Q: The target is the bacterial UPF0102 protein IAD18_04675: MAKHNIFGKKGEEAAFEVLLKNGYLIRDRNWRCGKYEIDIVAEKNNRIIIVEVKTRKEHVPDISQVITRAKIRHLIAAGNAYLSFFRLSNEIQFDVILITGEDENDFTVEHIPDAFMAPLQTYGQSSNL

The starting design is an 83-residue minibinder: MELTLEELIERARELLEEEDILGQPVAFRVGERRLYARAYADPDNDDPDEVTYALYLEEEDEDSSESRPRVRYRRIGDLRVRR

Folding the sequences together gives this model.
Amino acid sequence: MAKHNIFGKKGEEAAFEVLLKNGYLIRDRNWRCGKYEIDIVAEKNNRIIIVEVKTRKEHVPDISQVITRAKIRHLIAAGNAYLSFFRLSNEIQFDVILITGEDENDFTVEHIPDAFMAPLQTYGQSSNL
Amino acid sequence: MELTLEELIERARELLEEEDILGQPVAFRVGERRLYARAYADPDNDDPDEVTYALYLEEEDEDSSESRPRVRYRRIGDLRVRR
Repeated sequence: MAKHNIFGKKGEEAAFEVLLKNGYLIRDRNWRCGKYEIDIVAEKNNRIIIVEVKTRKEHVPDISQVITRAKIRHLIAAGNAYLSFFRLSNEIQFDVILITGEDENDFTVEHIPDAFMAPLQTYGQSSNL
Repeated sequence: MELTLEELIERARELLEEEDILGQPVAFRVGERRLYARAYADPDNDDPDEVTYALYLEEEDEDSSESRPRVRYRRIGDLRVRR
């Protein structure tokens, strides 16, 4: 049986609605700049929020199995590019939306806010003590 | 008194006809039920003045939590709306 997700782009539309319900203001969808791509850029509580949408056929409880370290680094760079492009000084946050289902007829959307952080900012706050 | 599935869909159609949202997903209530409508390209719909929606019942998943909220979408029908 095929294991690929057959409703990937359609799943992003459901992610959009979940973000709105959770009080997010949507800034951009499918933002591209050079090699950088961001699925959804949102804003809440004066933070710029970079949202990655992942679609899977089966639920995967461990976030490390959903998004690779290489993708995390890429998203952090893309988020910094977004801030520079628009000359924004906001704090930045990274969320993951995981969509799980066989197809578009019955699926679950899980919102994982603050799924990972930029390592340099975290180390700066912690390692000075 | 419970609404039938057909009554639920028809009331959803009426609400979507009032929305000034071109092909955008819409979440709304009909009675006590939460619904989500997603526009899609129906190959059998040639009318440029109609939008086809997949209509879903929105349910909170049993495993949902405040730190990782989960929502289940179950498709209950399709409808065409004139714009």

How does it sit?

A: Every structure and binding outcome here is computed, with nothing measured. The binder's fourth strand pairs with the target's edge, making backbone hydrogen bonds to N105, F107, V109 and H111. Its sheet also covers the target helix carrying K10, E13, A14, E17, V18 and K21. Each round edits the best design so far, called the template.

Q: Would Y56I+E58Q+R74S hurt how this binder sticks?

A: Yes, it's predicted to hurt badly, leaving no reliable pose. In the template, Y56 rests against target F107 and hydrogen-bonds to the E104 backbone, E58 forms a salt bridge with target K21, and R74 only grazes the target. Losing the ring and the acid plausibly matters, but their effects can't be separated.

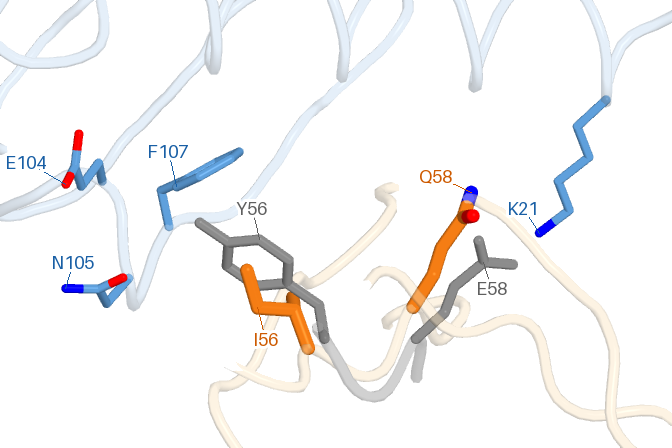
Y56I+E58Q near target K21, E104 and F107, with old side chains gray, new ones orange and target residues blue. In every panel, a dashed line is a polar contact in that particular model; some don't hold up in repeat predictions, and the text doesn't count them.

Q: Does D61T+R75L retain less affinity than the template?

A: No, predicted affinity is about the same, so the template stays. Binder loop position 61 brushes target T108 either way. On strand 4, leucine gives up R75's salt bridge to target E104 but keeps the backbone bond and packing with N105, suggesting that bridge is dispensable here.

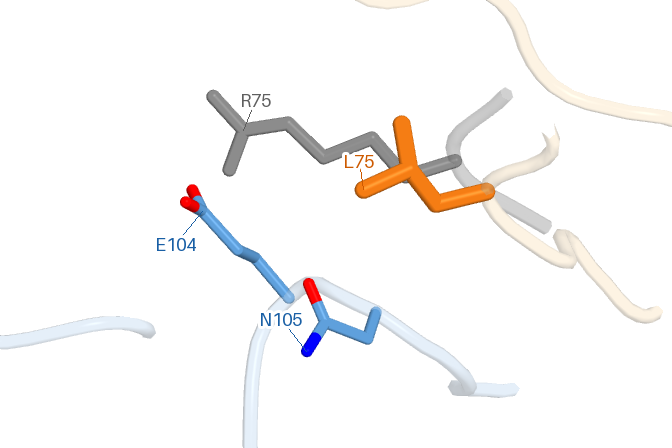
R75L beside target E104 and N105.

Q: True or false: R70N changes binding very little.

A: False; predicted binding deteriorates sharply, and the complex becomes uncertain. R70, on strand 4, lies against target H59, T108 and E110. Short, polar asparagine may be unable to replace the packing of arginine's long stem.

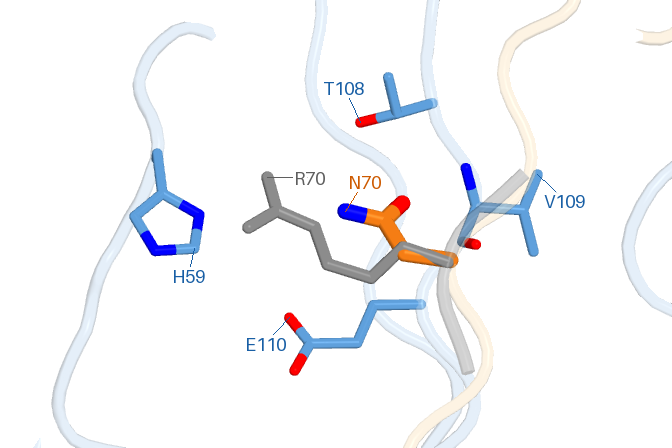
R70N near target H59, T108 and E110.

Q: Does R70L reduce binding?

A: No, modelled binding holds, and the template is unchanged. Leucine keeps only the packing against target E110, while binder R72 picks up target T108. Since leucine is tolerated and asparagine isn't, nonpolar surface seems more important here than charge.

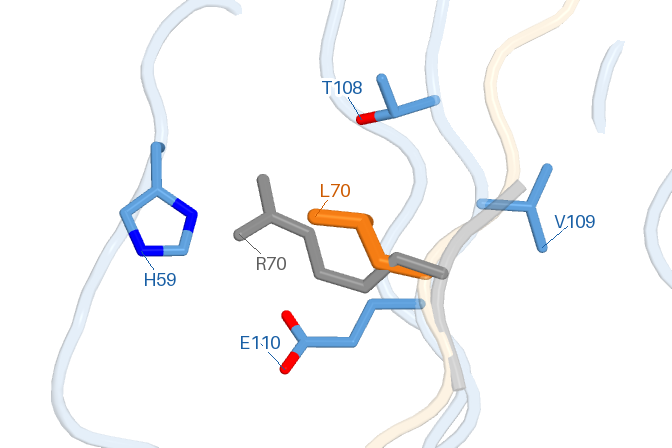
R70L near target H59, T108 and E110.

Q: Is R38Y bad news for binding?

A: No, the prediction is neutral, and the edit isn't kept. On strand 2, R38 bridges to target E104 but sits near the like charge of target K10. Tyrosine removes both interactions, still touches target K10 and E13, and adds K9. The gains and losses may cancel.

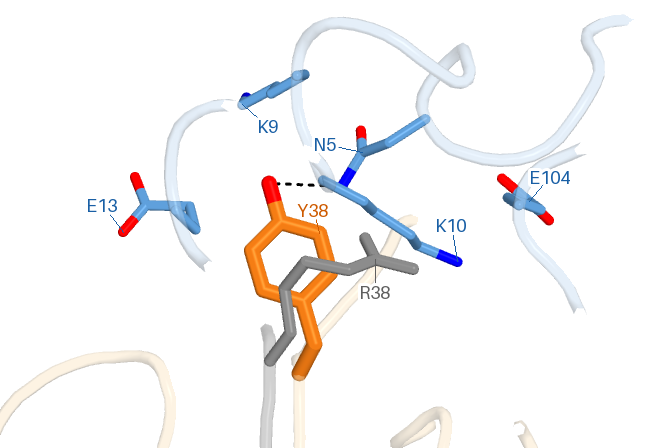
R38Y among target K9, K10, E13 and E104.

Q: Good or bad for binding: A27L+R74F+R75L?

A: Very bad in the prediction, with no dependable placement. A27, on strand 1, touches target E17, and leucine may crowd it. R74 hardly touches the target, and losing R75's bridge was tolerated earlier alongside D61T. That casts suspicion on A27L or R74F without isolating either.

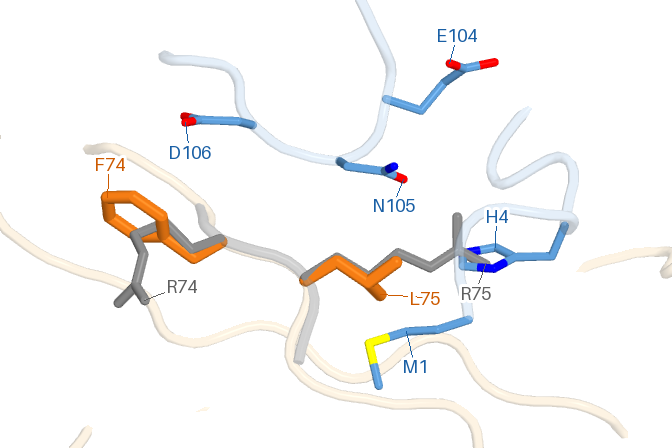
R74F+R75L near target E104, N105 and D106.

Q: Would E58F hurt binding?

A: Yes, it's predicted to hurt greatly, and no convincing complex emerges. E58, on strand 3, pairs with target K21. Phenylalanine can't make that salt bridge, so lost charge, added bulk or both probably explain the drop.

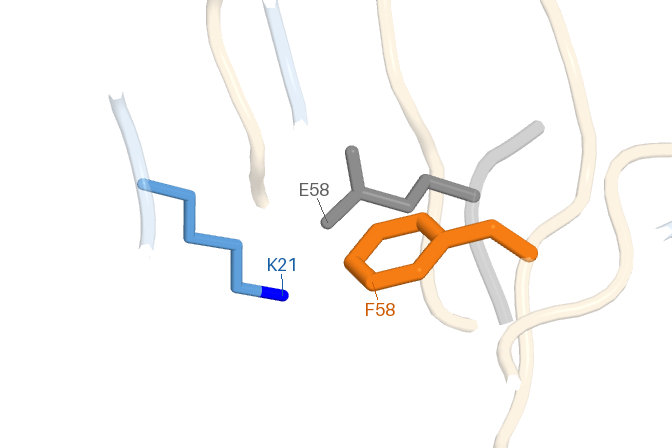
E58F beside target K21.

Q: Does the Y73F variant retain less affinity than the template?

A: No, it's predicted to hold far more, and becomes the template. This strand 4 ring keeps its packing against target V18, F107 and V109 and now reaches A14 and E17. Binder R34 also gains a salt bridge to target E17. Removing the hydroxyl seems to let the ring settle into a mostly nonpolar patch between helix and strand.

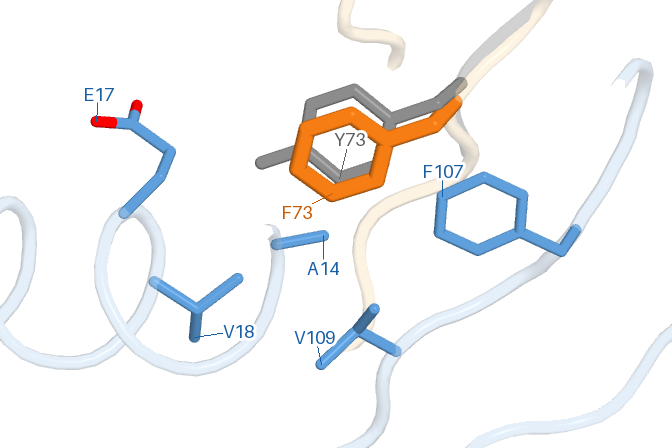
Y73F among target A14, E17, V18, F107 and V109.

Q: True or false: Y36W makes little difference to binding.

A: False; predicted binding improves, and the edit is kept. In the template, Y36 on strand 2 leans on target E17 alone. Tryptophan spans target E13, A14 and E17, so broader coverage of the helix is the likely benefit.

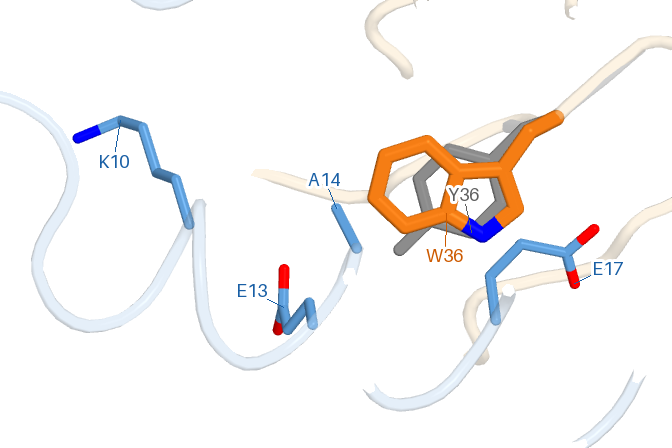
Y36W against target E13, A14 and E17.

Q: Does F73Y reduce binding?

A: Yes, it reduces predicted binding, so F73 stays. Tyrosine touches target A14 instead of E17, and binder R34 loses its bridge to E17 and its packing against target K21. This supports the idea that the hydroxyl disturbs the fit along the helix.

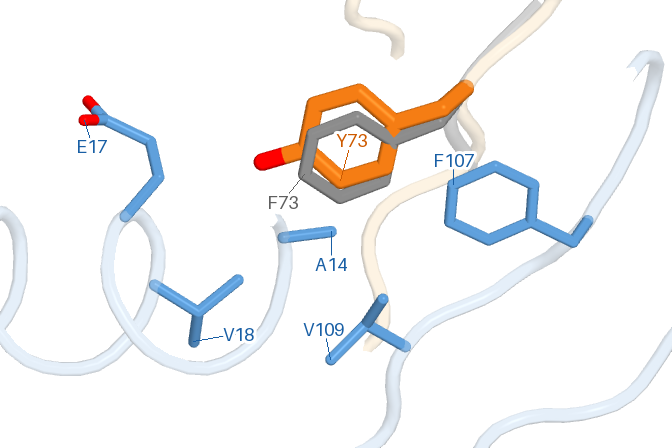
F73Y among target A14, E17, V18, F107 and V109.

Q: Is I21P+A39P bad news?

A: No, good news: computed binding rises, and both prolines join the template. Neither binder position, 21 in a loop or 39 on strand 2, holds a lasting target contact before or after, so contacts don't explain it. Proline restricts the backbone and might steady a useful shape.

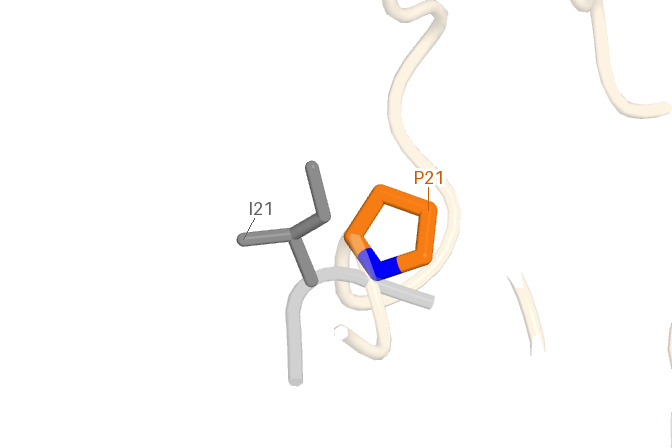
I21P, with no target residue close enough to draw.

Q: Good or bad for binding: P25E+Y56F?

A: Bad, as modelled, so neither is kept. Binder loop position 25 still touches target E13, but now sets one acid beside another. F56 keeps target F107 and adds N105, yet lacks the hydroxyl that bonded to the E104 backbone. Binder R75 loses its E104 bridge too. Either edit could be responsible.

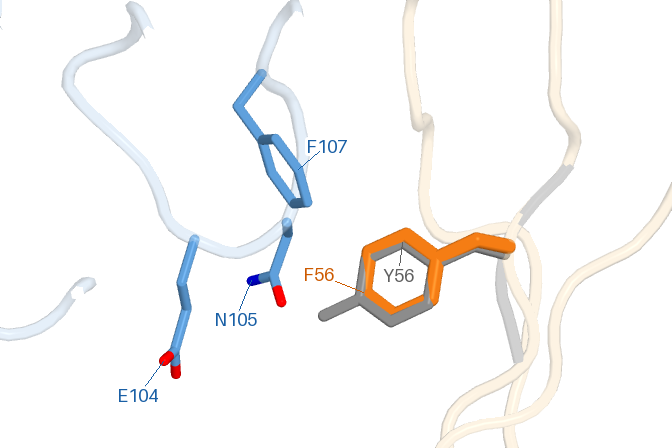
Y56F near target E104, N105 and F107.

Q: Would F73W hurt how the binder sticks?

A: Yes, it's predicted to hurt a lot. Tryptophan loses contact with target V109, while binder R34 and E58 lose theirs with target E17. The site seems sized for phenylalanine, with both a hydroxyl and a larger ring fitting less well.

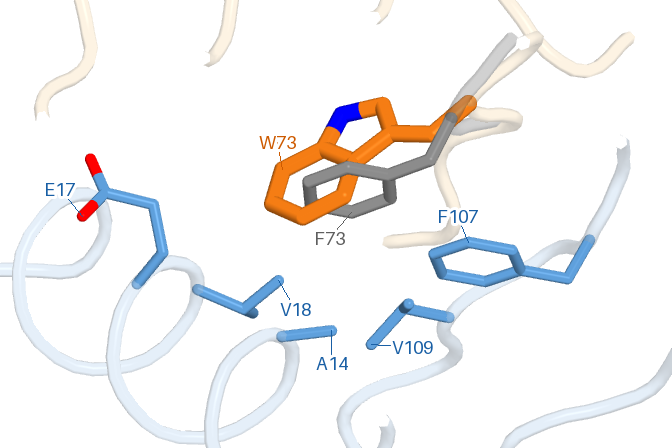
F73W among target A14, E17, V18, F107 and V109.

Q: Does E10A+W36F+R70V retain less affinity than the template?

A: Yes, it's expected to retain less. Binder position 10 stays off the interface, and F36 touches the same helix residues as tryptophan. V70 keeps target E110 and trades H59 for T108, while neighbouring binder P69 loses its backbone bond and packing with target H111. That points tentatively to R70V loosening this end of the strand pairing.

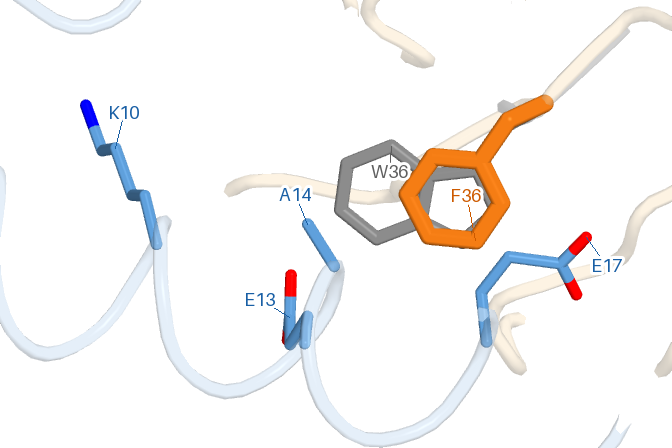
W36F against target E13, A14 and E17.

Q: True or false: E58R changes binding very little.

A: False; modelled binding deteriorates. E58 attracts target K21 while sitting near the like charge of E17. Arginine reverses that, bridging to E17 and facing K21's positive charge. Binder R34 loses its hold on both, and F73 slips off E17. The new arginine may be competing with R34.

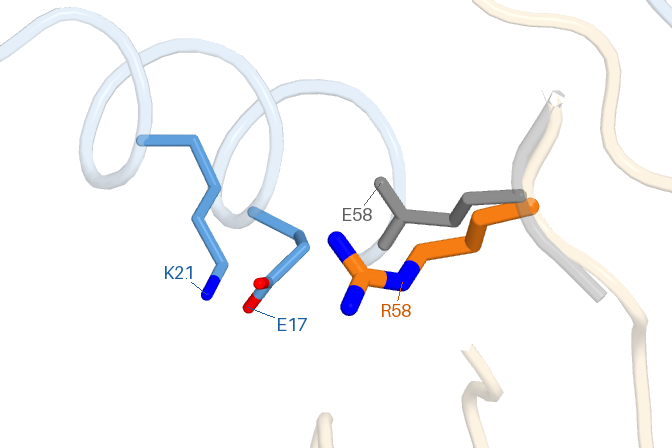
E58R beside target E17 and K21.

Q: Does E10A alone reduce binding?

A: No, predicted binding holds, and the template stays. This position on the binder's first helix has no persistent target contact with either side chain, so it probably doesn't explain the decline with E10A+W36F+R70V.

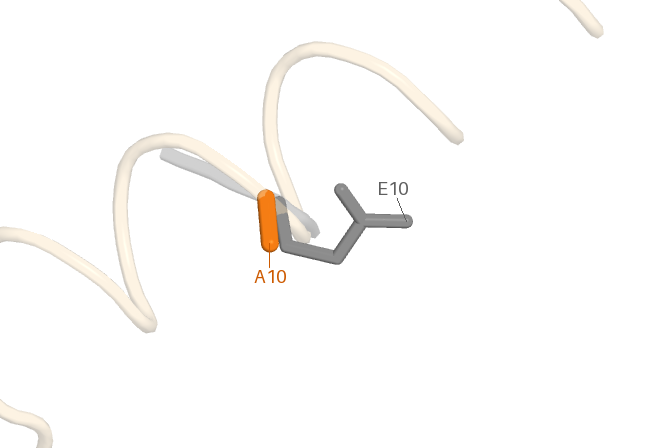
E10A, with no target residue near enough to show.

Q: Is R38A+R72G+R75W bad news for binding?

A: Yes, predicted binding suffers severely, with no trustworthy pose. The edits remove the salt bridges from R38 and R75 to target E104 and from R72 to target D106. Glycine may also loosen strand 4. The losses could add up, but no single edit can be blamed.

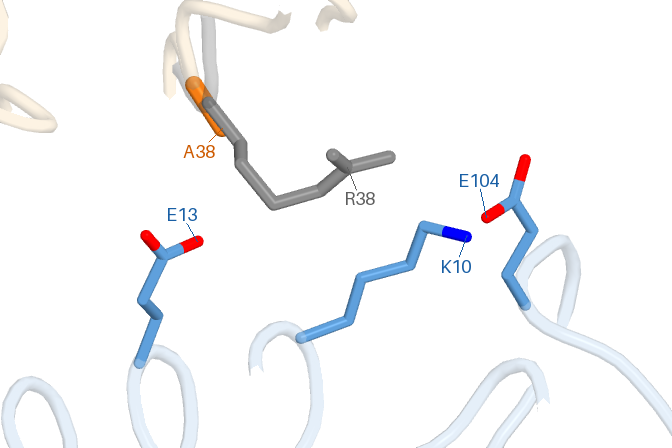
R38A, laid onto the earlier design's pose, near target K10, E13 and E104.

Q: Good or bad for binding: R13K+W36F+R38V?

A: Good, by prediction, and all three are kept. Binder position 13 remains off the interface, and F36 preserves tryptophan's helix contacts. V38 still touches target K10 and E13, giving up the E104 bridge but removing a positive charge beside K10. Binder Y40, A54 and Y56 now pack against that lysine. A closer fit there may be the gain, though the edits aren't separated.

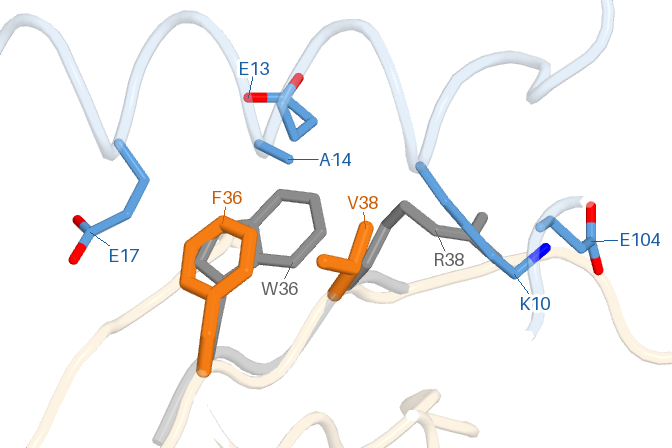
W36F+R38V near target K10, E13, A14, E17 and E104.

Q: Which design comes out best overall?

A: The one carrying R13K+I21P+Y36F+R38V+A39P+Y73F: MELTLEELIERAKELLEEEDPLGQPVAFRVGERRLFAVPYADPDNDDPDEVTYALYLEEEDEDSSESRPRVRFRRIGDLRVRR

It is predicted to bind far better than the start, with a confidently modelled interface.

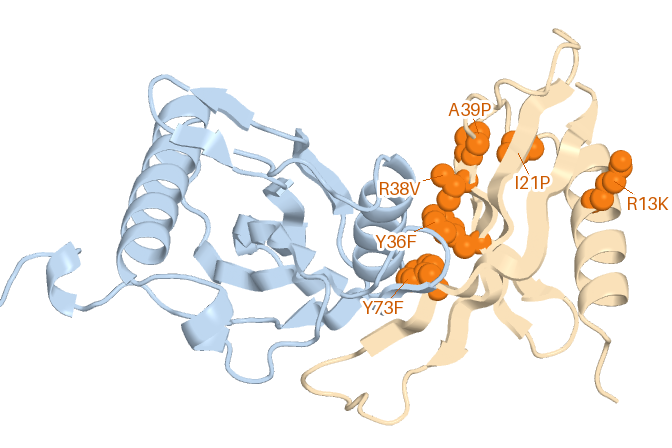
The final complex, with the target pale blue, the binder pale orange and side chains that differ from the start as orange spheres.

Q: What does this target want from a binder?

A: The predictions favor a strand paired along the target's edge, through the backbones of binder positions 69, 71, 73 and 75, and a sheet fitted against its helix. The clearest preference is phenylalanine at 73, among target A14, V18, F107 and V109. Position 36 suits an aromatic ring covering target E13, A14 and E17: tryptophan helps alone, and phenylalanine serves in the best design.

They also favor keeping binder E58 opposite target K21, R34 opposite target E17, and Y56 bonded to the target's E104 backbone, though Y56 is only edited in combinations. Position 70 accepts arginine or leucine. Position 38 needn't be charged, and valine there belongs to an improving combination, as do the prolines at 21 and 39.

The predictions argue against tyrosine or tryptophan at 73, phenylalanine or arginine at 58, asparagine at 70, and stripping the arginines at 38, 72 and 75 together.